The target was a hemerythrin domain-containing protein from a Lachnospiraceae bacterium.

Target sequence: MIVQTFSLDDLLNGDEEGVPDPLADYRKLSYREQLEDLQRKHHDRERELVSQITDLLEDSLHSKPDPRIRHFLDDFTDAGEALLTHFDKEEQIVFPLMYIHLTYDSETIKEVDALTSEHREQEKKMDSLKSRMHLFETPDWNLLRELLEELFTDLSVHISKEDDITFPNYIDLVTRK

Starting minibinder sequence: MTEEERAFAKFGLRILKKYYMMYKAQGEPGAEAKVPLYERFFEAVYRLKVLTDEEVDEILNEN

Backbone model:
Amino acid sequence: MIVQTFSLDDLLNGDEEGVPDPLADYRKLSYREQLEDLQRKHHDRERELVSQITDLLEDSLHSKPDPRIRHFLDDFTDAGEALLTHFDKEEQIVFPLMYIHLTYDSETIKEVDALTSEHREQEKKMDSLKSRMHLFETPDWNLLRELLEELFTDLSVHISKEDDITFPNYIDLVTRK
Amino acid sequence: MTEEERAFAKFGLRILKKYYMMYKAQGEPGAEAKVPLYERFFEAVYRLKVLTDEEVDEILNEN
């Protein structure tokens, strides 16, 4: 078995009070590599998960209508559309601006701050969906639960990379004058 | 500015131009609302002198 993101040394020697840093490898990436990692590892996978989860829920509702599942799907669709719009803004506008403006630009900073605010709304929507996972406890839902849990975990890591590392480092870089 | 940083800026500008052209061609209300935002970003690229005006013109006028 190969552990790719977490070494035994990291576990035993932790940065503070023995707590490992699960983002240590990400912190070592260059700025460009961080932006590419976000797109390839998180945006692409999360788009795929949203599509797969939607398809499973729609197939279930077609086979056996259920108002509670319909309500969950409606809320999931709302959250998924907001998430995909957020990724589009990052890939099409904000990340390109971060490549261009290696010095202070108030418009770019405003857009980065807006993305951070959107993360709070995404977290609220995901927490609401997490609170309803009891709808899917029977074995017939095992694949759906697995996909939802992967999405929730991946988004949490994804947001932490942006909020704790990439966006603050960018802001610090361009405001140090 | 290093040559690497200048190359990154050109790469970023090409991405902005790509999506500007895509939204301008779509003609739908949501896409049309984005066009003025891109135009402001292009003006900022010229104003801040990250790249020379000639470099910006060259990229924006590519086919």

All structures were predicted, and every outcome was computed from their interfaces rather than measured.

Round 1 made the edit R40W in the binder's second helix, which was predicted to destabilize the complex greatly. Arg40 had formed a salt bridge with the target's Glu107, whereas the tryptophan variant could not be placed on the target with confidence. A neutral indole cannot replace a positive charge, which probably contributed to the loss. The starting design remained the running best.

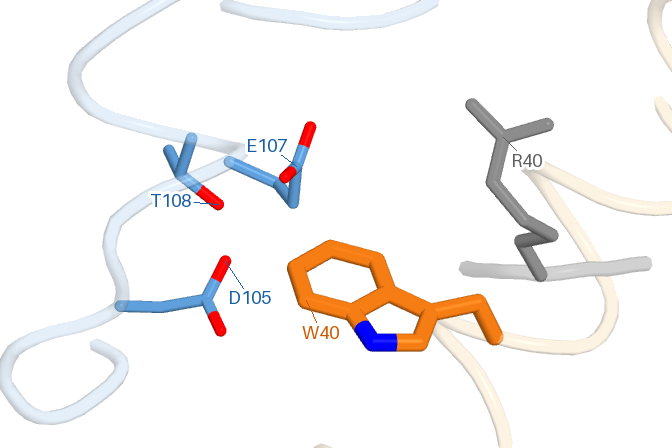
R40W near target Asp105, Glu107 and Thr108, with the old side chain in gray, the new one in orange and target residues in blue. These views use one predicted model apiece and draw its polar contacts as dashes; some don't hold up in repeat predictions, and the text doesn't count them.

In round 2, L48A was made in the same helix, and the modelled interface improved. Leu48 had rested against His101 and Asp105 in a target loop, while alanine only grazed that loop's Leu102 and Thr103. Removing a bulky hydrophobic group from beside polar residues may have helped, even though the binder's Phe8 lost its packing against target Tyr99. This variant became the running best.

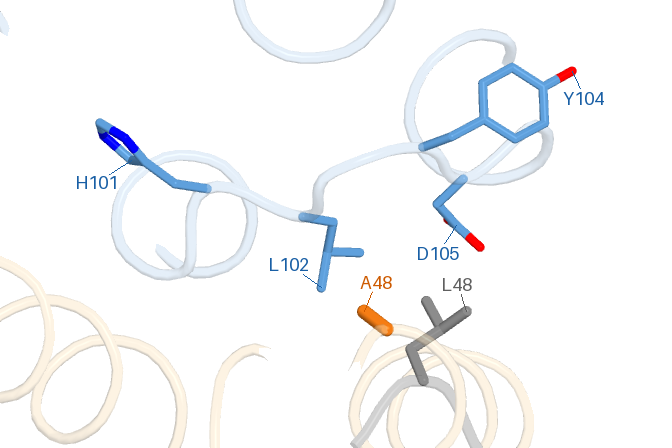
L48A beside target His101, Leu102, Tyr104 and Asp105.

Round 3 tried A9F in the first helix and gave a large predicted loss. Ala9 had sat against the target's Ile100, but with phenylalanine no reliable binding arrangement emerged. A rigid aromatic ring may have been hard to accommodate here, despite the hydrophobic neighbor. Alanine was retained.

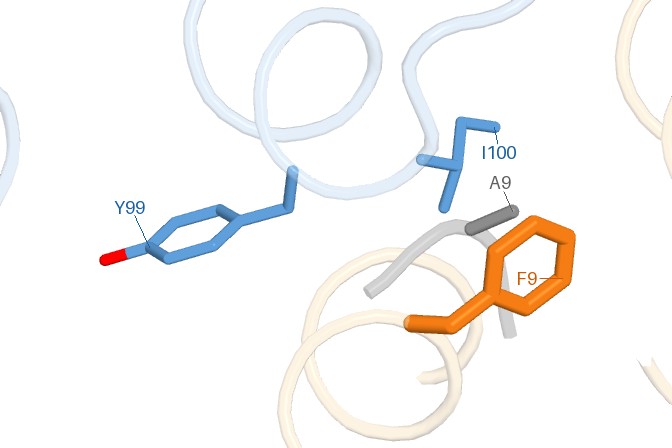
A9F with target Tyr99 and Ile100.

With Y19M in round 4, the design was expected to be a weaker binder. Tyr19, in the first helix, had lain against the target's Gln92, and its replacement left the binder's placement uncertain. A flat ring can cover a glutamine side chain in a way that flexible methionine perhaps could not. The edit was dropped.

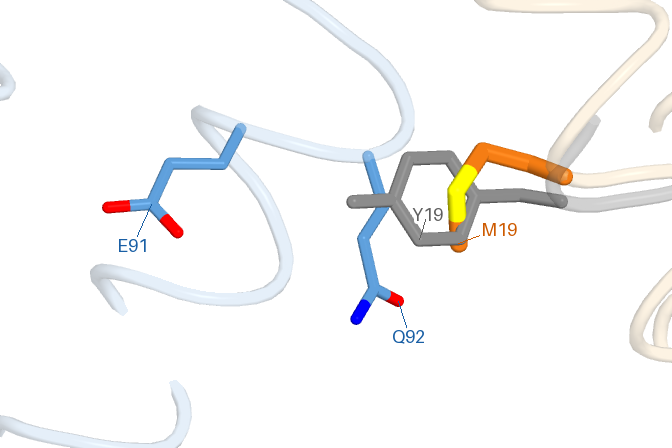
Y19M near target Glu91 and Gln92.

Round 5 introduced V45I in the second helix, and the modelled interface was essentially unchanged in quality. Valine had packed against the target's Ile100; isoleucine, one carbon larger, kept that contact and also reached Leu102. The position apparently had room to spare, but filling it brought no clear advantage, so the running best kept Val45.

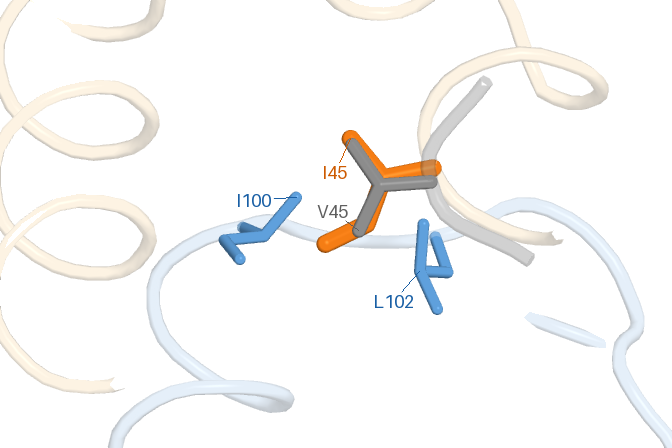
V45I beside target Ile100 and Leu102.

The edit in round 6, L13R, was predicted to destabilize the complex severely. Leu13, in the first helix, had made only glancing contact with the target's Ile100, yet the arginine variant had no dependable bound position. So slight a contact does not explain the size of the loss, although bringing a charge close to a hydrophobic surface is one possible cause. Leucine stayed.

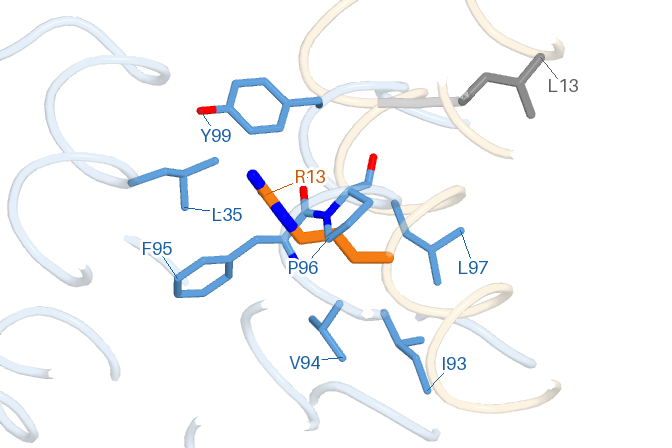
L13R laid onto the earlier design's pose, with target residues including Ile93, Pro96, Leu97 and Tyr99.

Round 7 tested Y19R, and the modelled interface deteriorated sharply. Where tyrosine had covered the target's Gln92, arginine gave no trustworthy arrangement of the two proteins. Like methionine, it replaced an aromatic ring with a flexible chain, and its charge may have added a further penalty. The running best was unchanged.

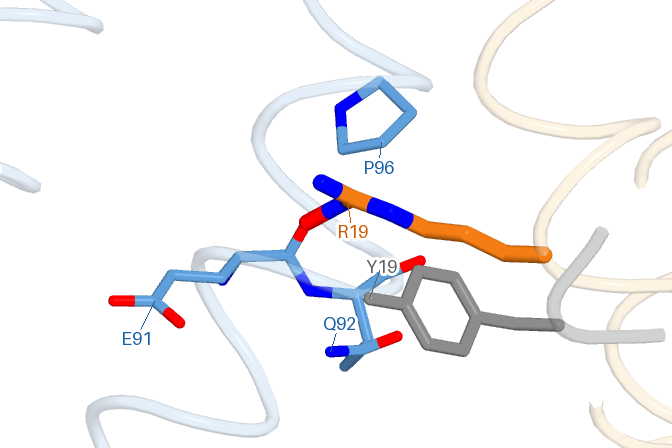
Y19R with target Glu91, Gln92 and Pro96.

In round 8, G12F in the first helix produced a large predicted loss. Gly12 had lightly touched the target's Pro96, Tyr99 and Ile100, and the variant could not be positioned reliably. Having no side chain, glycine probably let the helix approach these residues closely, leaving no space for a ring. The edit was discarded.

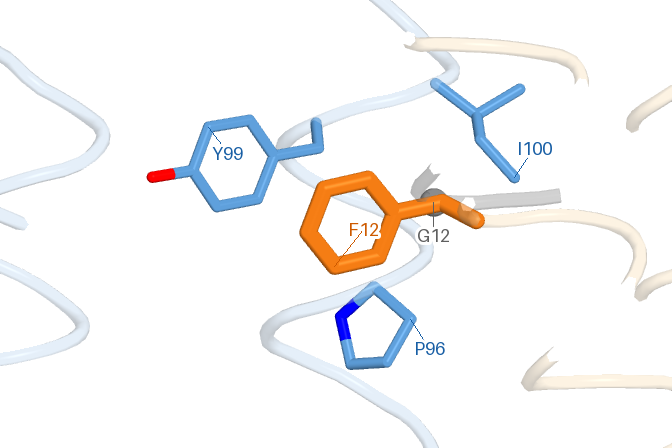
G12F near target Pro96, Tyr99 and Ile100.

Round 9 made G12L, and this design was expected to be a much weaker binder. Glycine's light contacts with target Pro96, Tyr99 and Ile100 again gave way to an uncertain placement. Leucine favors helices far more than glycine does, so the result pointed to crowding as the likely problem with both replacements. Gly12 was kept.

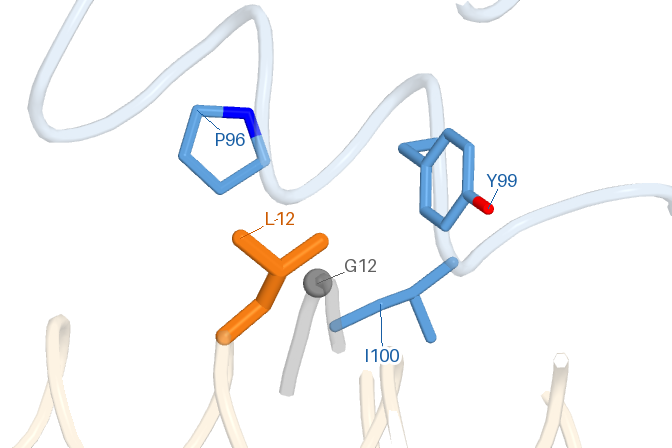
G12L near target Pro96, Tyr99 and Ile100.

Round 10 tried A44R in the second helix, which was predicted to stabilize the complex greatly. Alanine had scarcely reached the target's Leu102 and Asp105. Arginine formed salt bridges with target Asp105, Glu107 and Glu111, lay along Glu107 and hydrogen-bonded to Thr108. Its long chain and positively charged tip, able to donate hydrogen bonds in several directions, appeared well matched to this acidic patch. Elsewhere, the binder's Phe8 gained packing against target Tyr99 and Leu102, while its Tyr38 lost packing against target Ile93. A44R joined L48A in the running best.

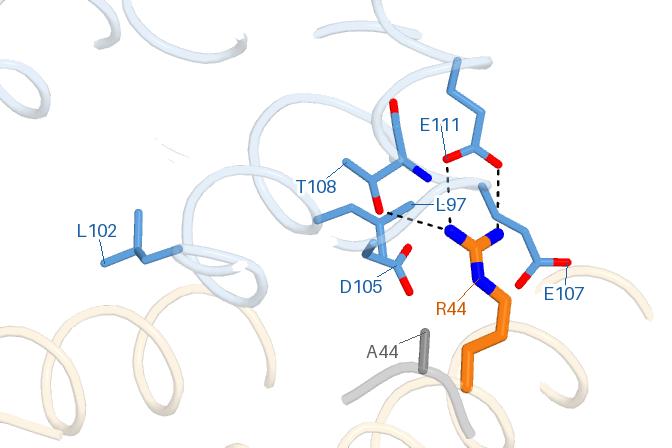
A44R among target Leu102, Asp105, Glu107, Thr108 and Glu111.

F41L, in round 11, brought a predicted gain. At this second-helix position, phenylalanine and leucine both sat against the target's Ile93 and Leu97, while the binder's Leu16 and Val45 lost their packing against target Ile100 after the edit. The contacts therefore did not explain the gain, although the smaller side chain may have fitted more comfortably. F41L was carried forward with L48A and A44R.

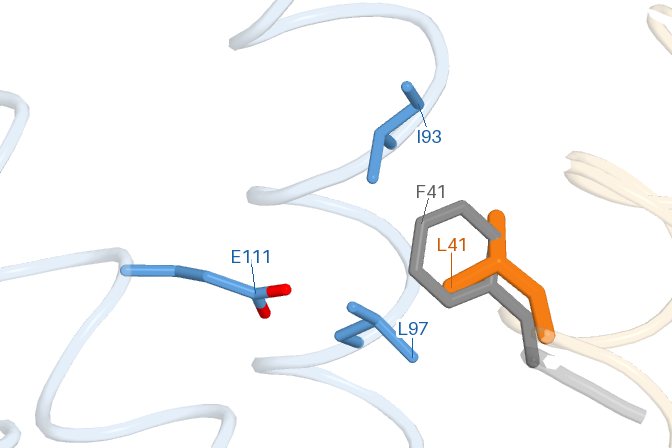
F41L beside target Ile93, Leu97 and Glu111.

Round 12 introduced R44Y, and the modelled interface deteriorated greatly. Arg44 in the running best had paired with target Asp105 and Glu111, rested against Glu107 and hydrogen-bonded to Thr108. With tyrosine, no convincing complex was obtained. Its hydroxyl can form hydrogen bonds, but an uncharged ring presumably could not substitute for the salt bridges. Arginine was retained.

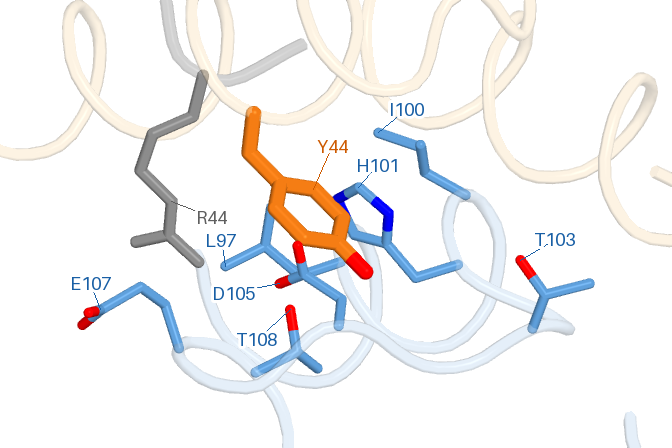
R44Y laid onto the earlier design's pose, with target residues including His101, Asp105, Glu107 and Thr108.

In round 13, A9R left the predicted stability about where it had been. Ala9 in the running best only brushed target Tyr99 and Ile100, whereas arginine packed against Ile100 and Leu102. The binder's Phe8 also gained contact with target Tyr31, and its Leu16 and Val45 regained target Ile100, all without clear benefit. Size alone thus seemed unlikely to explain the A9F result; a flexible chain may bend into space that a ring cannot use. The edit was not adopted.

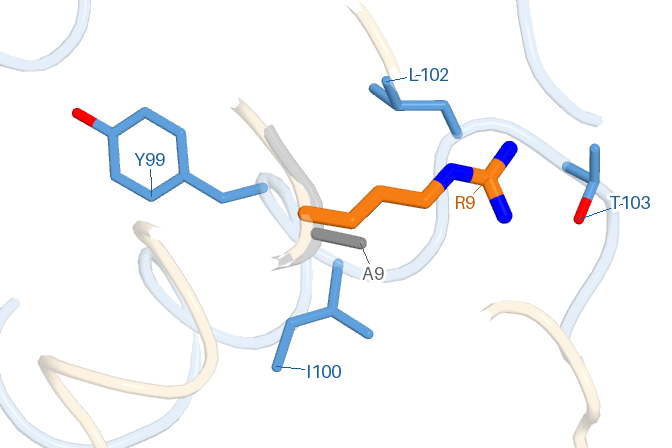
A9R with target Tyr99, Ile100, Leu102 and Thr103.

Round 14 tested R44N, giving a design expected to be a far weaker binder. Arginine's network with target Asp105, Thr108 and Glu111 gave way to a complex of doubtful geometry. Asparagine is polar but short and neutral. Together with alanine and tyrosine, it suggested that this site rewarded a positive charge on a long side chain. Arg44 stayed in place.

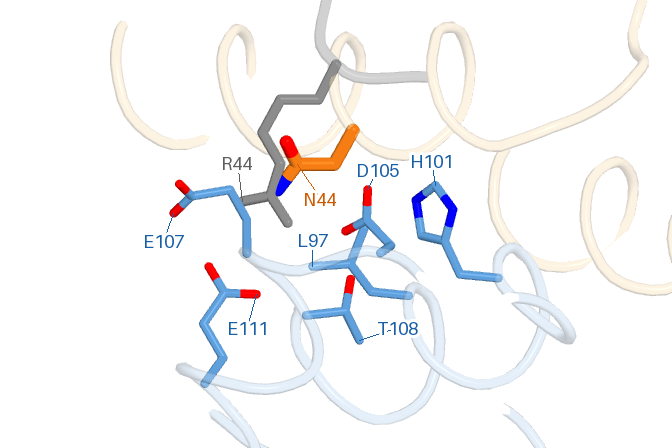
R44N laid onto the earlier design's pose, with target residues including Asp105, Glu107, Thr108 and Glu111.

Y19H followed in round 15 and was predicted to destabilize the complex. Histidine still lay against the target's Gln92, as tyrosine had, so no lost contact accounted for the result. Its smaller, more polar ring may have offered a poorer packing surface. Tyrosine, also preferred to methionine and arginine, was kept.

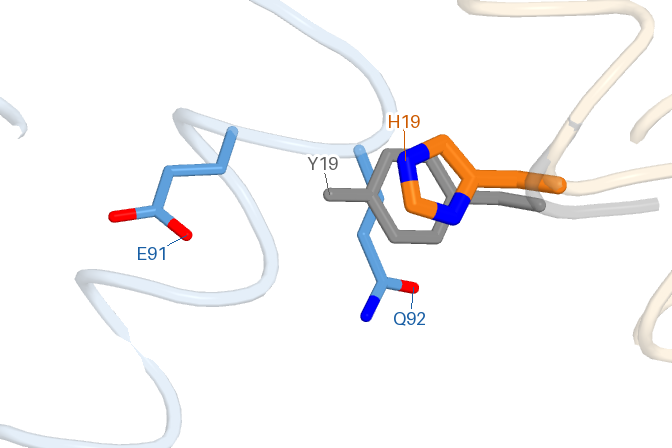
Y19H beside target Glu91 and Gln92.

Round 16 made Y23H in the first helix, with a large predicted loss. Tyr23 had both hydrogen-bonded to and packed against the target's Gln92. Histidine kept only the hydrogen bond, and the binder's Tyr38 lost its own hydrogen bond to the Gln92 backbone. The larger ring may have helped hold both binder helices in position around this glutamine. The running best retained Tyr23.

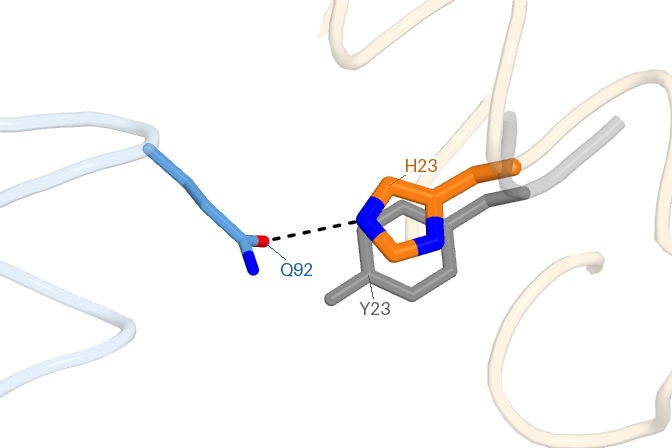
Y23H with target Gln92.

With L16M in round 17, the modelled interface deteriorated severely. Leu16, in the first helix, had rested on the target's Pro96, but the methionine variant found no well-defined position on the target. Both side chains are hydrophobic and similar in size, so leucine's branched shape probably mattered. The edit was set aside.

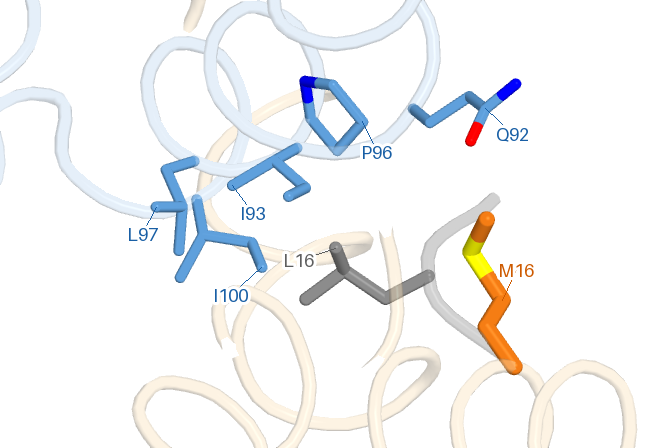
L16M laid onto the earlier design's pose, with target residues including Ile93, Pro96, Leu97 and Ile100.

Round 18 tried I15L, also in the first helix, and gave neither a clear predicted gain nor a loss. Leucine preserved isoleucine's packing against target Pro96 and Tyr99, and the binder's Leu16 regained contact with target Ile100. This position seemed to accept either branching pattern, and Ile15 was left as it was.

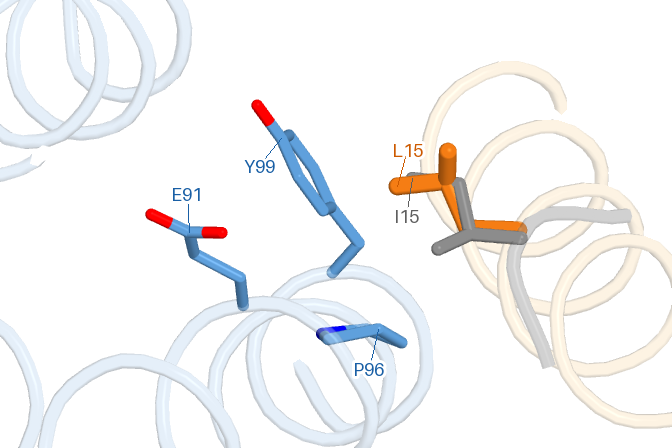
I15L near target Glu91, Pro96 and Tyr99.

The best design overall combined F41L, A44R and L48A, and was expected to be a much stronger binder than the starting design, with a confidently predicted interface.

Final sequence: MTEEERAFAKFGLRILKKYYMMYKAQGEPGAEAKVPLYERLFERVYRAKVLTDEEVDEILNEN

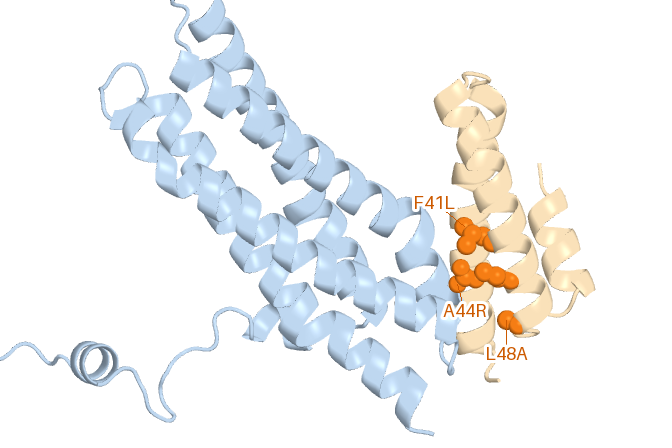
The whole final complex, with the target in pale blue, the binder in pale orange and the side chains changed by F41L, A44R and L48A as orange spheres.

Against this target, the predictions favored a closely fitted hydrophobic center flanked by polar anchors. In the center, the binder's Phe8, Phe11, Ile15 and Leu16 together covered target Pro96 and Tyr99, with the phenylalanines also reaching Arg32, while the binder's Leu41 met target Ile93 and Leu97. One anchor was Arg44, whose length and charge appeared to suit target Asp105, Glu107, Thr108 and Glu111. The other was the group of binder tyrosines, Tyr19, Tyr23 and Tyr38, around target Gln92. The roles of Phe8, Phe11 and Tyr38 rested on modelled contacts alone, since they were never edited.

The predictions also favored glycine at binder position 12, leucine over methionine at 16, leucine over phenylalanine at 41 and alanine over leucine at 48. They tolerated arginine at 9, leucine at 15 and isoleucine at 45, where added contacts brought no clear gain. They argued against bulk at 12, phenylalanine at 9, arginine at 13, tryptophan in place of Arg40, neutral replacements for Arg44 and giving up the tyrosine rings at 19 and 23.